# Reshaping a nanobody against a DUF3168 protein

An arginine on a target helix, held by salt bridges to the starting nanobody, was the landmark of this site. The target was a DUF3168 domain-containing protein from Rhodobacterales. Every structure and binding outcome here was predicted by computer, and none was measured in an experiment.

Target sequence: MSTSIDLQTLIYERLVADARVHALVGDRIFDRMPADADYPCITFGPSDYSPDDMDCIEGRDETLQLDCWAVDHGRLRPAKEIADAVKKALHQFEADAGDSALITMTVEGVRVMRDRDGITGHGIVTVTANLEEA

Starting nanobody: EVQLVESGGRLVRTGGSLRLSCAASGRGFSDYQVGWFRQAPGKEREVVAAIPDDGEVAWHADFVKGRFTISRDNAKNTVYLQMNSLKPEDTAVYYCAALSSTSSSPAYQYWGQGTQVTVSS

Backbone model:
Amino acid sequence: MSTSIDLQTLIYERLVADARVHALVGDRIFDRMPADADYPCITFGPSDYSPDDMDCIEGRDETLQLDCWAVDHGRLRPAKEIADAVKKALHQFEADAGDSALITMTVEGVRVMRDRDGITGHGIVTVTANLEEA
Amino acid sequence: EVQLVESGGRLVRTGGSLRLSCAASGRGFSDYQVGWFRQAPGKEREVVAAIPDDGEVAWHADFVKGRFTISRDNAKNTVYLQMNSLKPEDTAVYYCAALSSTSSSPAYQYWGQGTQVTVSS
């Protein structure tokens, strides 16, 4: 069972329960962008999980990216609002990850930009999770 | 930790109104998001509405939008669900639940005992 899979599930459950996130995107939180994406939404980006660290799990850090998408005629405010809600839900969040492991999350940064199409707002939330075995 | 007690459930006629209360005791209620849930016999529990700790942005499930309104009064440690234009399909046990930003769980951790709402035709 991969630590990255457990962390993504934990984040998903936290975001789907959060009232601020739900008010903005509903339950549109996806593992990857759907072919016919309904905006606004959140997708999981790449996870930095090194295979060389598989034999040591104490103090393990994993960095994930969450992508917040919104379309408002090129205006960035809706994407920023989603990213801010995600940050509030995850920053300094502490949770059990099963098997007595503890996860502490830190939002490292939020960046908001226009996508290459010039009309889609893209909020990037970078999260680092620290895992400790009890 | 927080303890939650729902009240206000009773029998009402279709088209009627009812206000549910969720009274909290314990420390730090103003730091919790609160949701209202309902469960009809033989059905899964479903979220009805939720309100964050500061009350700034509430949301309501589509099946109750325009009819139900969640609100909170942190001075009284109470969350309300105003239910208007009630329909027989609103018949259920209604629960309030609390979600802490500092909880060791991503899901709602504290639940009330529930209050029965029955809507007659």

Residues are numbered sequentially along each chain, not by an antibody scheme. That arginine was R20, and its partners were the binder's D53 and D54 in CDR2. From CDR1, Q33 hydrogen-bonded to the backbone of target A17 and A19, while CDR3 lay against the helix carrying target E13 and R14. Each new design was built on the best design so far and compared with it.

1. We began with I51→Y and Y108→F, at binder residues that only grazed target A19 and A17, respectively. Predicted affinity fell. The nanobody could not be placed with confidence, and neither mutation could be blamed alone.

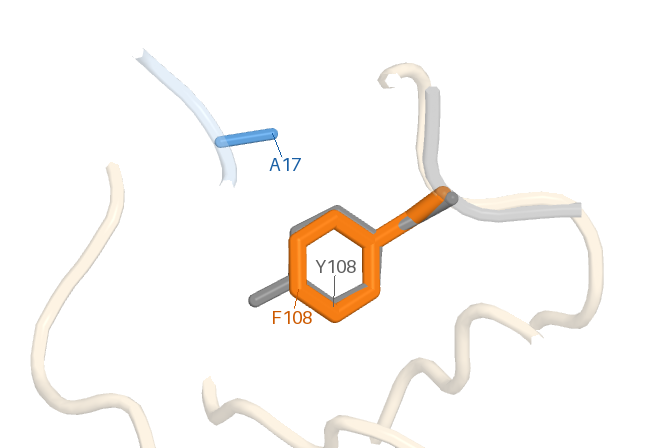
Y108→F near target A17, laid onto the earlier pose, with the old side chain gray, the new one orange and the target blue. These views use one predicted model apiece and draw its polar contacts as dashes; only those that persist from model to model count as bonds in the text.

2. D53→N altered an aspartate that formed a salt bridge with target R20. This design was predicted to bind more weakly and had no reliable pose. Asparagine has a similar shape but is neutral, so the charge probably mattered.

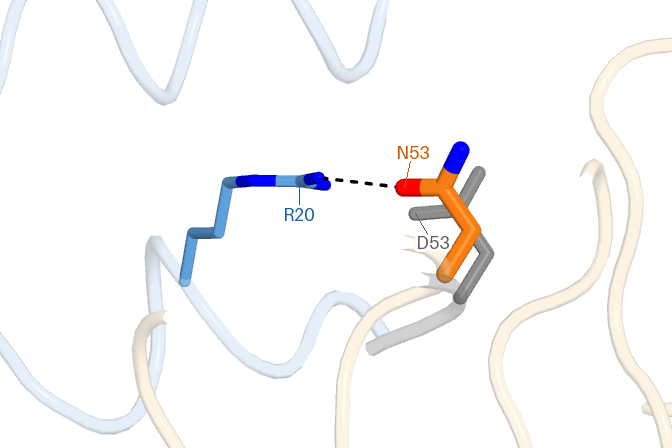
D53→N beside target R20.

3. A50→I enlarged a CDR2 residue that lightly touched target A19. Predicted affinity dropped, and the binding position was uncertain. A branched, oily side chain may have fitted poorly there.

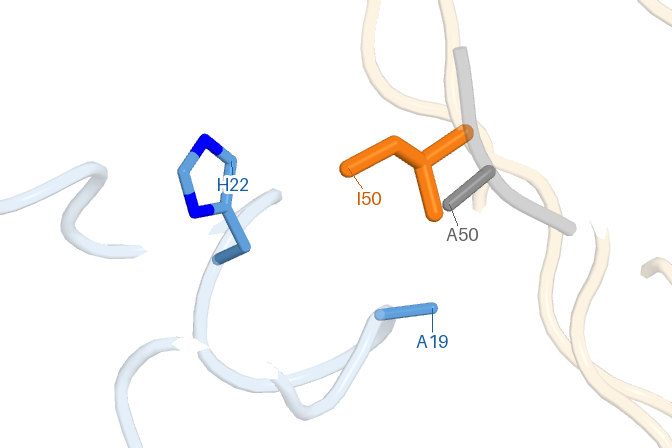
A50→I with target A19 and H22.

4. A50→F, at the same spot by target A19, came with S104→H in CDR3, where the serine made a backbone-to-backbone hydrogen bond with target D96. The prediction was weaker binding. With no dependable pose, the cause remained open.

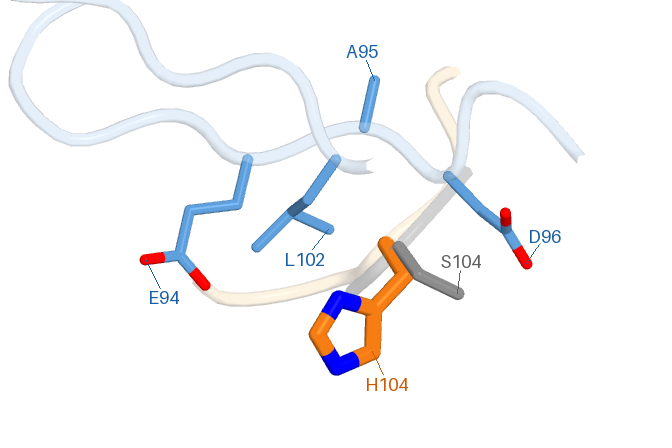
S104→H with target E94, A95, D96 and L102.

5. S100→D replaced a CDR3 serine whose backbone hydrogen-bonded to target R14. Predicted affinity fell, and no clear pose emerged. Despite the nearby arginine, a larger, charged side chain apparently did not suit this position.

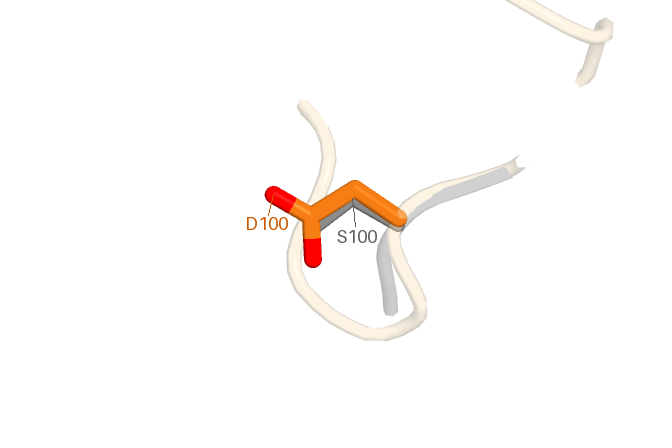
S100→D on the binder.

6. W59→L exchanged a CDR2 tryptophan that rested against target A19, H22 and A23. The design was predicted to bind more weakly. Its placement was unsure, but leucine may have covered this patch less well than a flat ring.

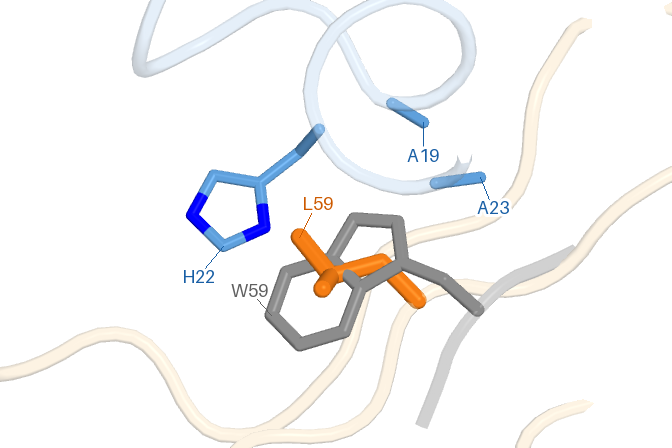
W59→L with target A19, H22 and A23.

7. A50→K and S100→A changed the alanine grazing target A19 and the serine bonded through its backbone to target R14. Predicted affinity rose, and both were carried forward. K50 hydrogen-bonded to target H22 and the backbone of V16 and A17, and lay against A19 and H22. Lysine's flexible chain probably let its amine reach carbonyls exposed at the helix end. A100 kept the backbone bond. Among other shifts, binder Q33 traded its bond to target A17 for one to D18, and binder Y108 bonded to the A17 backbone.

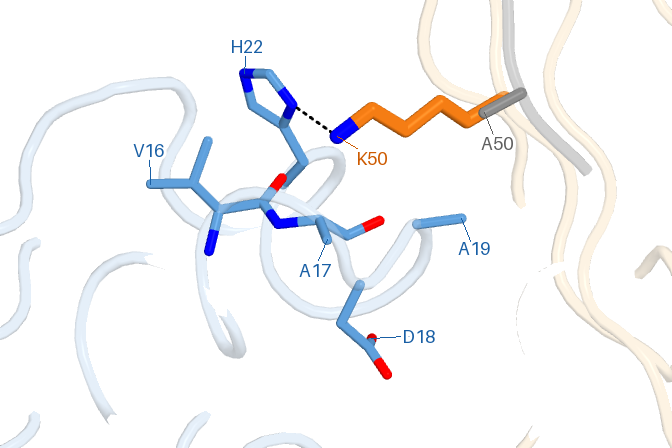
A50→K with target V16, A17, D18, A19 and H22.

8. W59→Y replaced the tryptophan, which now lay on target H22 and A23. This design was predicted to bind more tightly and became the best design so far. Tyrosine touched the same residues, so the contacts did not explain the gain, though it did preserve an aromatic face, which leucine had lacked.

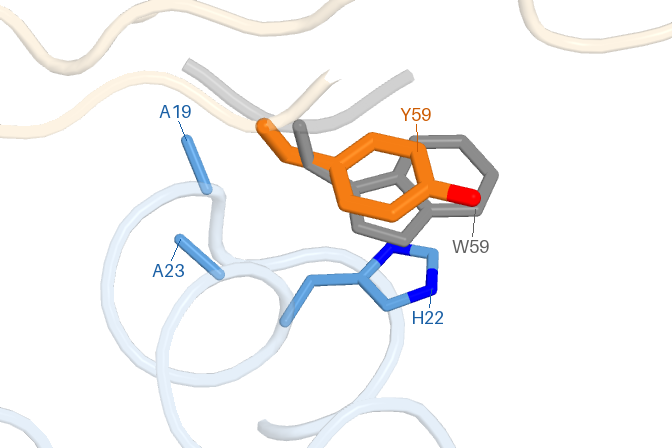
W59→Y with target A19, H22 and A23.

9. P52→L and P106→L replaced two prolines, the first nestled against target A19 and R20, the second against E13 and R14. Predicted affinity fell sharply, leaving no trustworthy pose. Added bulk or lost loop stiffness at either position could have been responsible.

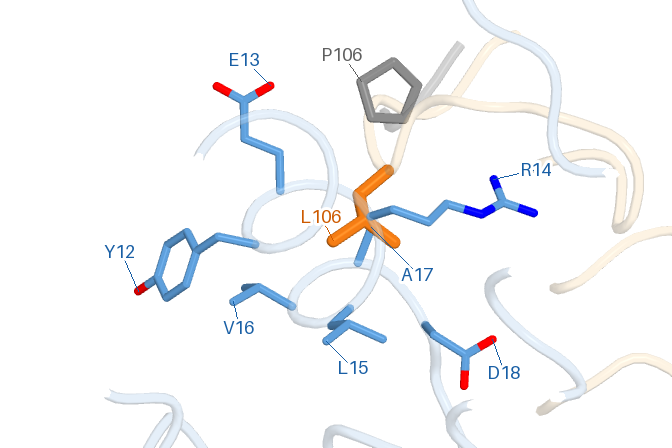
P106→L laid onto the earlier pose, beside target residues Y12 through D18.

10. P52→L, at the contact with target A19 and R20, was next paired with S105→R, where serine brushed target R14 and F93. Much weaker binding was predicted, without a confident placement. Suspicion fell on the shared P52→L, although it was never tested alone.

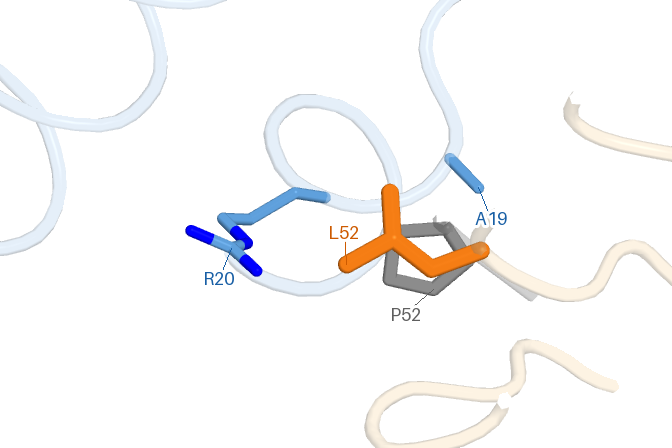
P52→L with target A19 and R20.

11. K50→D reversed the charge of the lysine bonded to target V16, A17 and H22. Predicted affinity fell steeply. No pose was convincing, but a short carboxylate cannot donate hydrogen bonds to backbone carbonyls and may have repelled them.

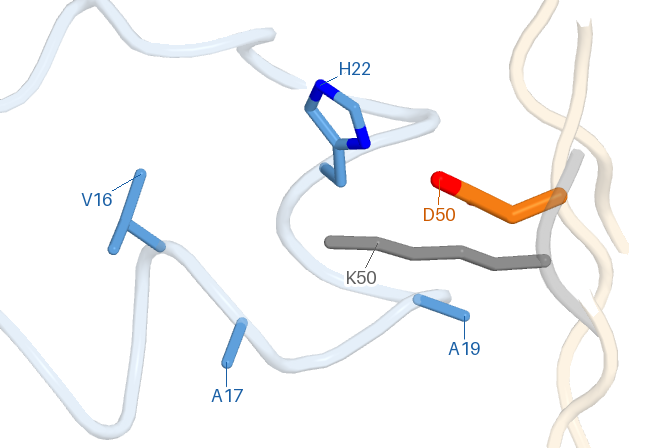
K50→D with target V16, A17, A19 and H22.

12. A100→S restored serine where the binder's backbone bonded to target R14. Predicted affinity was essentially unchanged, and alanine stayed. The bond persisted, as suited a contact made by the main chain.

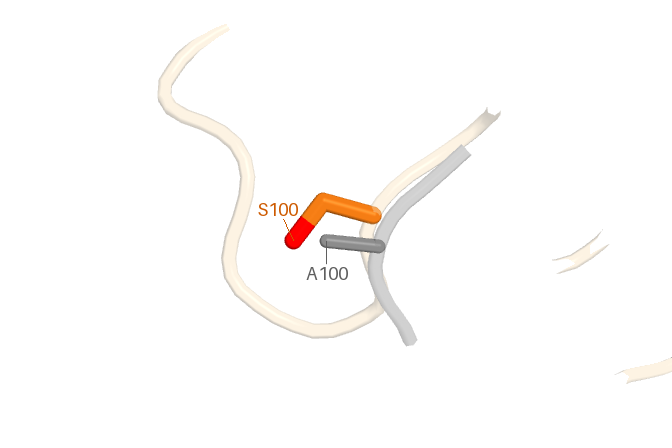
A100→S on the binder.

13. K50→A restored alanine in place of the lysine that engaged target V16, A17, A19 and H22. The design was predicted to bind far more weakly. Alanine merely skimmed A19, and binder Q33 switched back from target D18 to A17. Together, the two reversions identified lysine as the likely source of the gain in design 7.

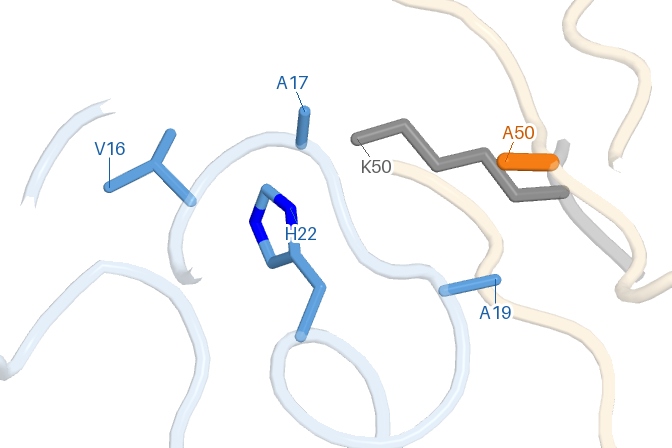
K50→A with target V16, A17, A19 and H22.

14. V57→Y in CDR2 and T102→R in CDR3 changed residues in faint contact with the target, valine at A23 and threonine at Q92 and E94. Tighter binding was predicted, and both were kept. Y57 settled against target R20 and L24, while R102 stayed as peripheral as the threonine. The ring's greater reach was the likelier explanation, but no design separated the two.

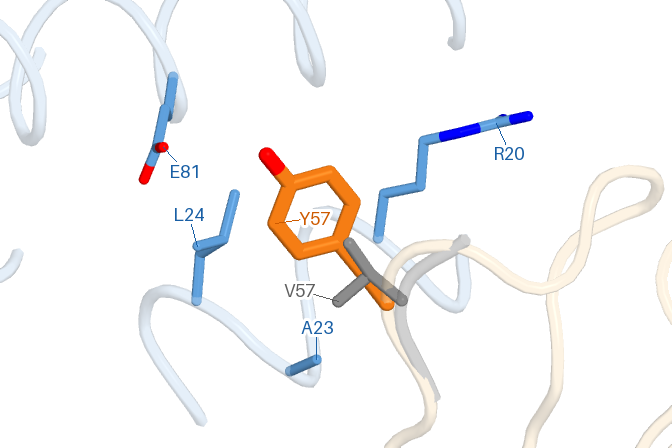
V57→Y with target R20, A23, L24 and E81.

15. D54→Q changed a salt-bridge partner of target R20, and S104→H changed a serine that by now only brushed target D96. Predicted affinity held about level, and neither was adopted. Q54 had no lasting contact, and H104 skimmed target E94, A95, D96 and L102. Unless the effects cancelled, this salt bridge was more dispensable than that of D53.

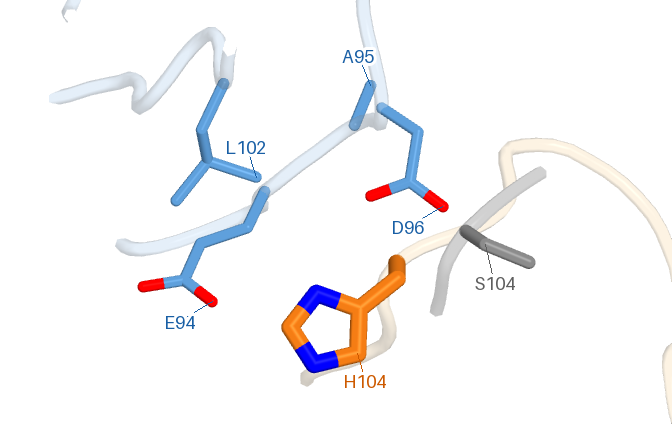
S104→H near target E94, A95, D96 and L102.

16. Q33→V and D54→I replaced the glutamine hydrogen-bonded to target D18 and the A19 backbone, and the aspartate paired with target R20. Predicted affinity plunged, and the pose was uncertain. Neither new side chain could form those polar bonds. Since D54 had seemed replaceable, losing Q33 was the stronger suspect, though isoleucine may have carried its own cost.

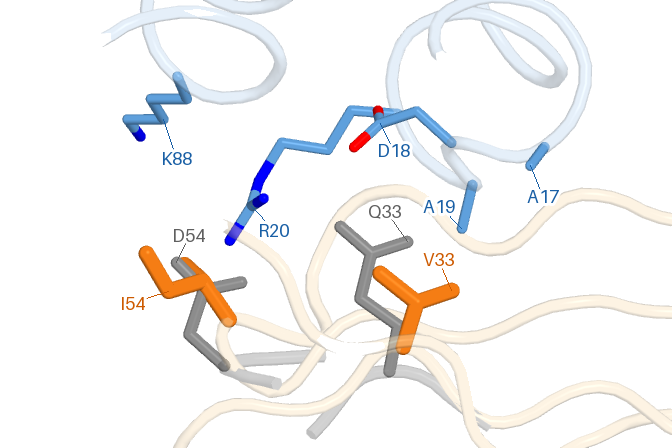
Q33→V and D54→I laid onto the earlier pose, with target A17, D18, A19, R20 and K88.

17. S101→E and S104→Y altered CDR3 serines lightly touching target R14 and D96, respectively. The design was predicted to bind about as well as before and was set aside. E101 formed a salt bridge with target R20 and a backbone bond to R14, Y104 paired backbones with target D96, and binder R102 bonded to target Q92. The cost of stripping water from these polar groups may have offset the new bonds.

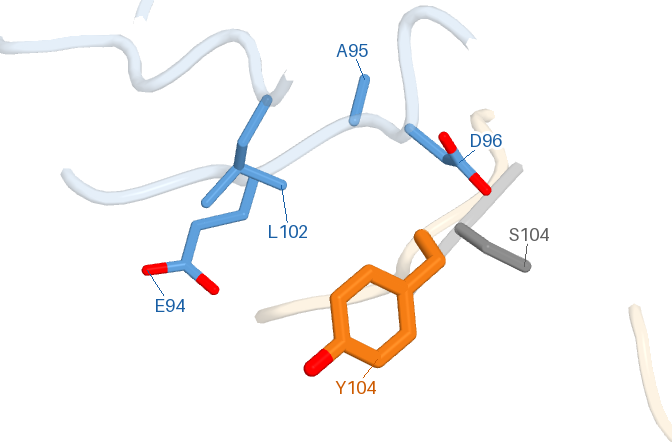
S104→Y with target E94, A95, D96 and L102.

18. P106→S and A107→L replaced a proline lying against target L10, E13, R14 and F93, and an alanine just reaching target A17. Predicted affinity rose, and both were retained. S106 rested only on E13 and R14, and L107 had no consistent contact. The contacts did not account for the gain, and neither mutation could be credited alone.

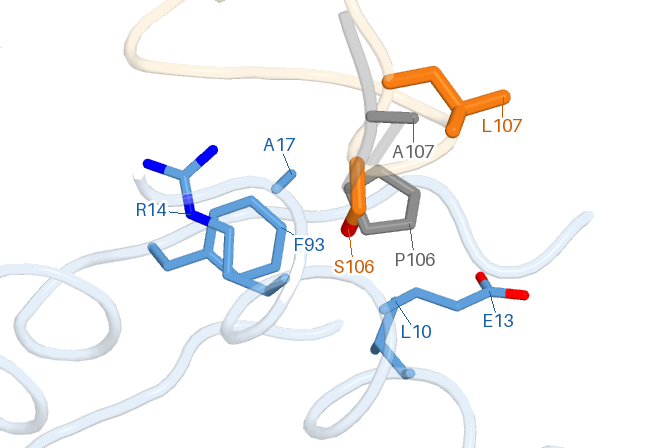
P106→S and A107→L with target L10, E13, R14, A17 and F93.

Design 18 was the best overall, carrying A50→K, V57→Y, W59→Y, S100→A, T102→R, P106→S and A107→L. It was predicted to bind far more tightly than the starting nanobody. In its interface, modelled with moderate confidence, Y57 also hydrogen-bonded to target E81.

Final nanobody: EVQLVESGGRLVRTGGSLRLSCAASGRGFSDYQVGWFRQAPGKEREVVAKIPDDGEYAYHADFVKGRFTISRDNAKNTVYLQMNSLKPEDTAVYYCAALASRSSSSLYQYWGQGTQVTVSS

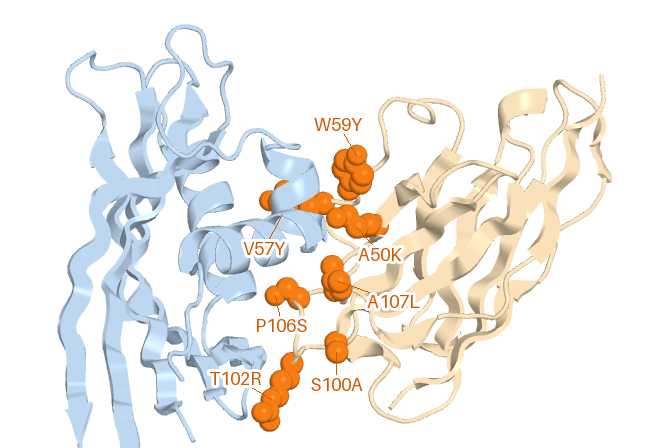
The final complex, with the target pale blue, the binder pale orange and side chains that differ from the start as orange spheres.

So what did this target want from a binder? Most clearly, the predictions favored lysine at binder position 50, reaching target H22 and the backbone of V16 and A17. They favored an acid at 53 facing target R20, and an aromatic ring at 59, preferably tyrosine, over target H22 and A23. At 100, either alanine or serine served. With less certainty, because the mutations came in pairs, they favored tyrosine at 57, proline at 52 and a hydrogen-bonding glutamine at 33, along with S106 and L107 together.

The predictions argued against alanine, isoleucine or aspartate at 50, a neutral amide at 53, leucine at 59 and aspartate at 100. Extra polar contacts from binder positions 101 to 104 brought no clear predicted benefit. The modelled interface depended chiefly on matching the target's short stretch from V16 to L24.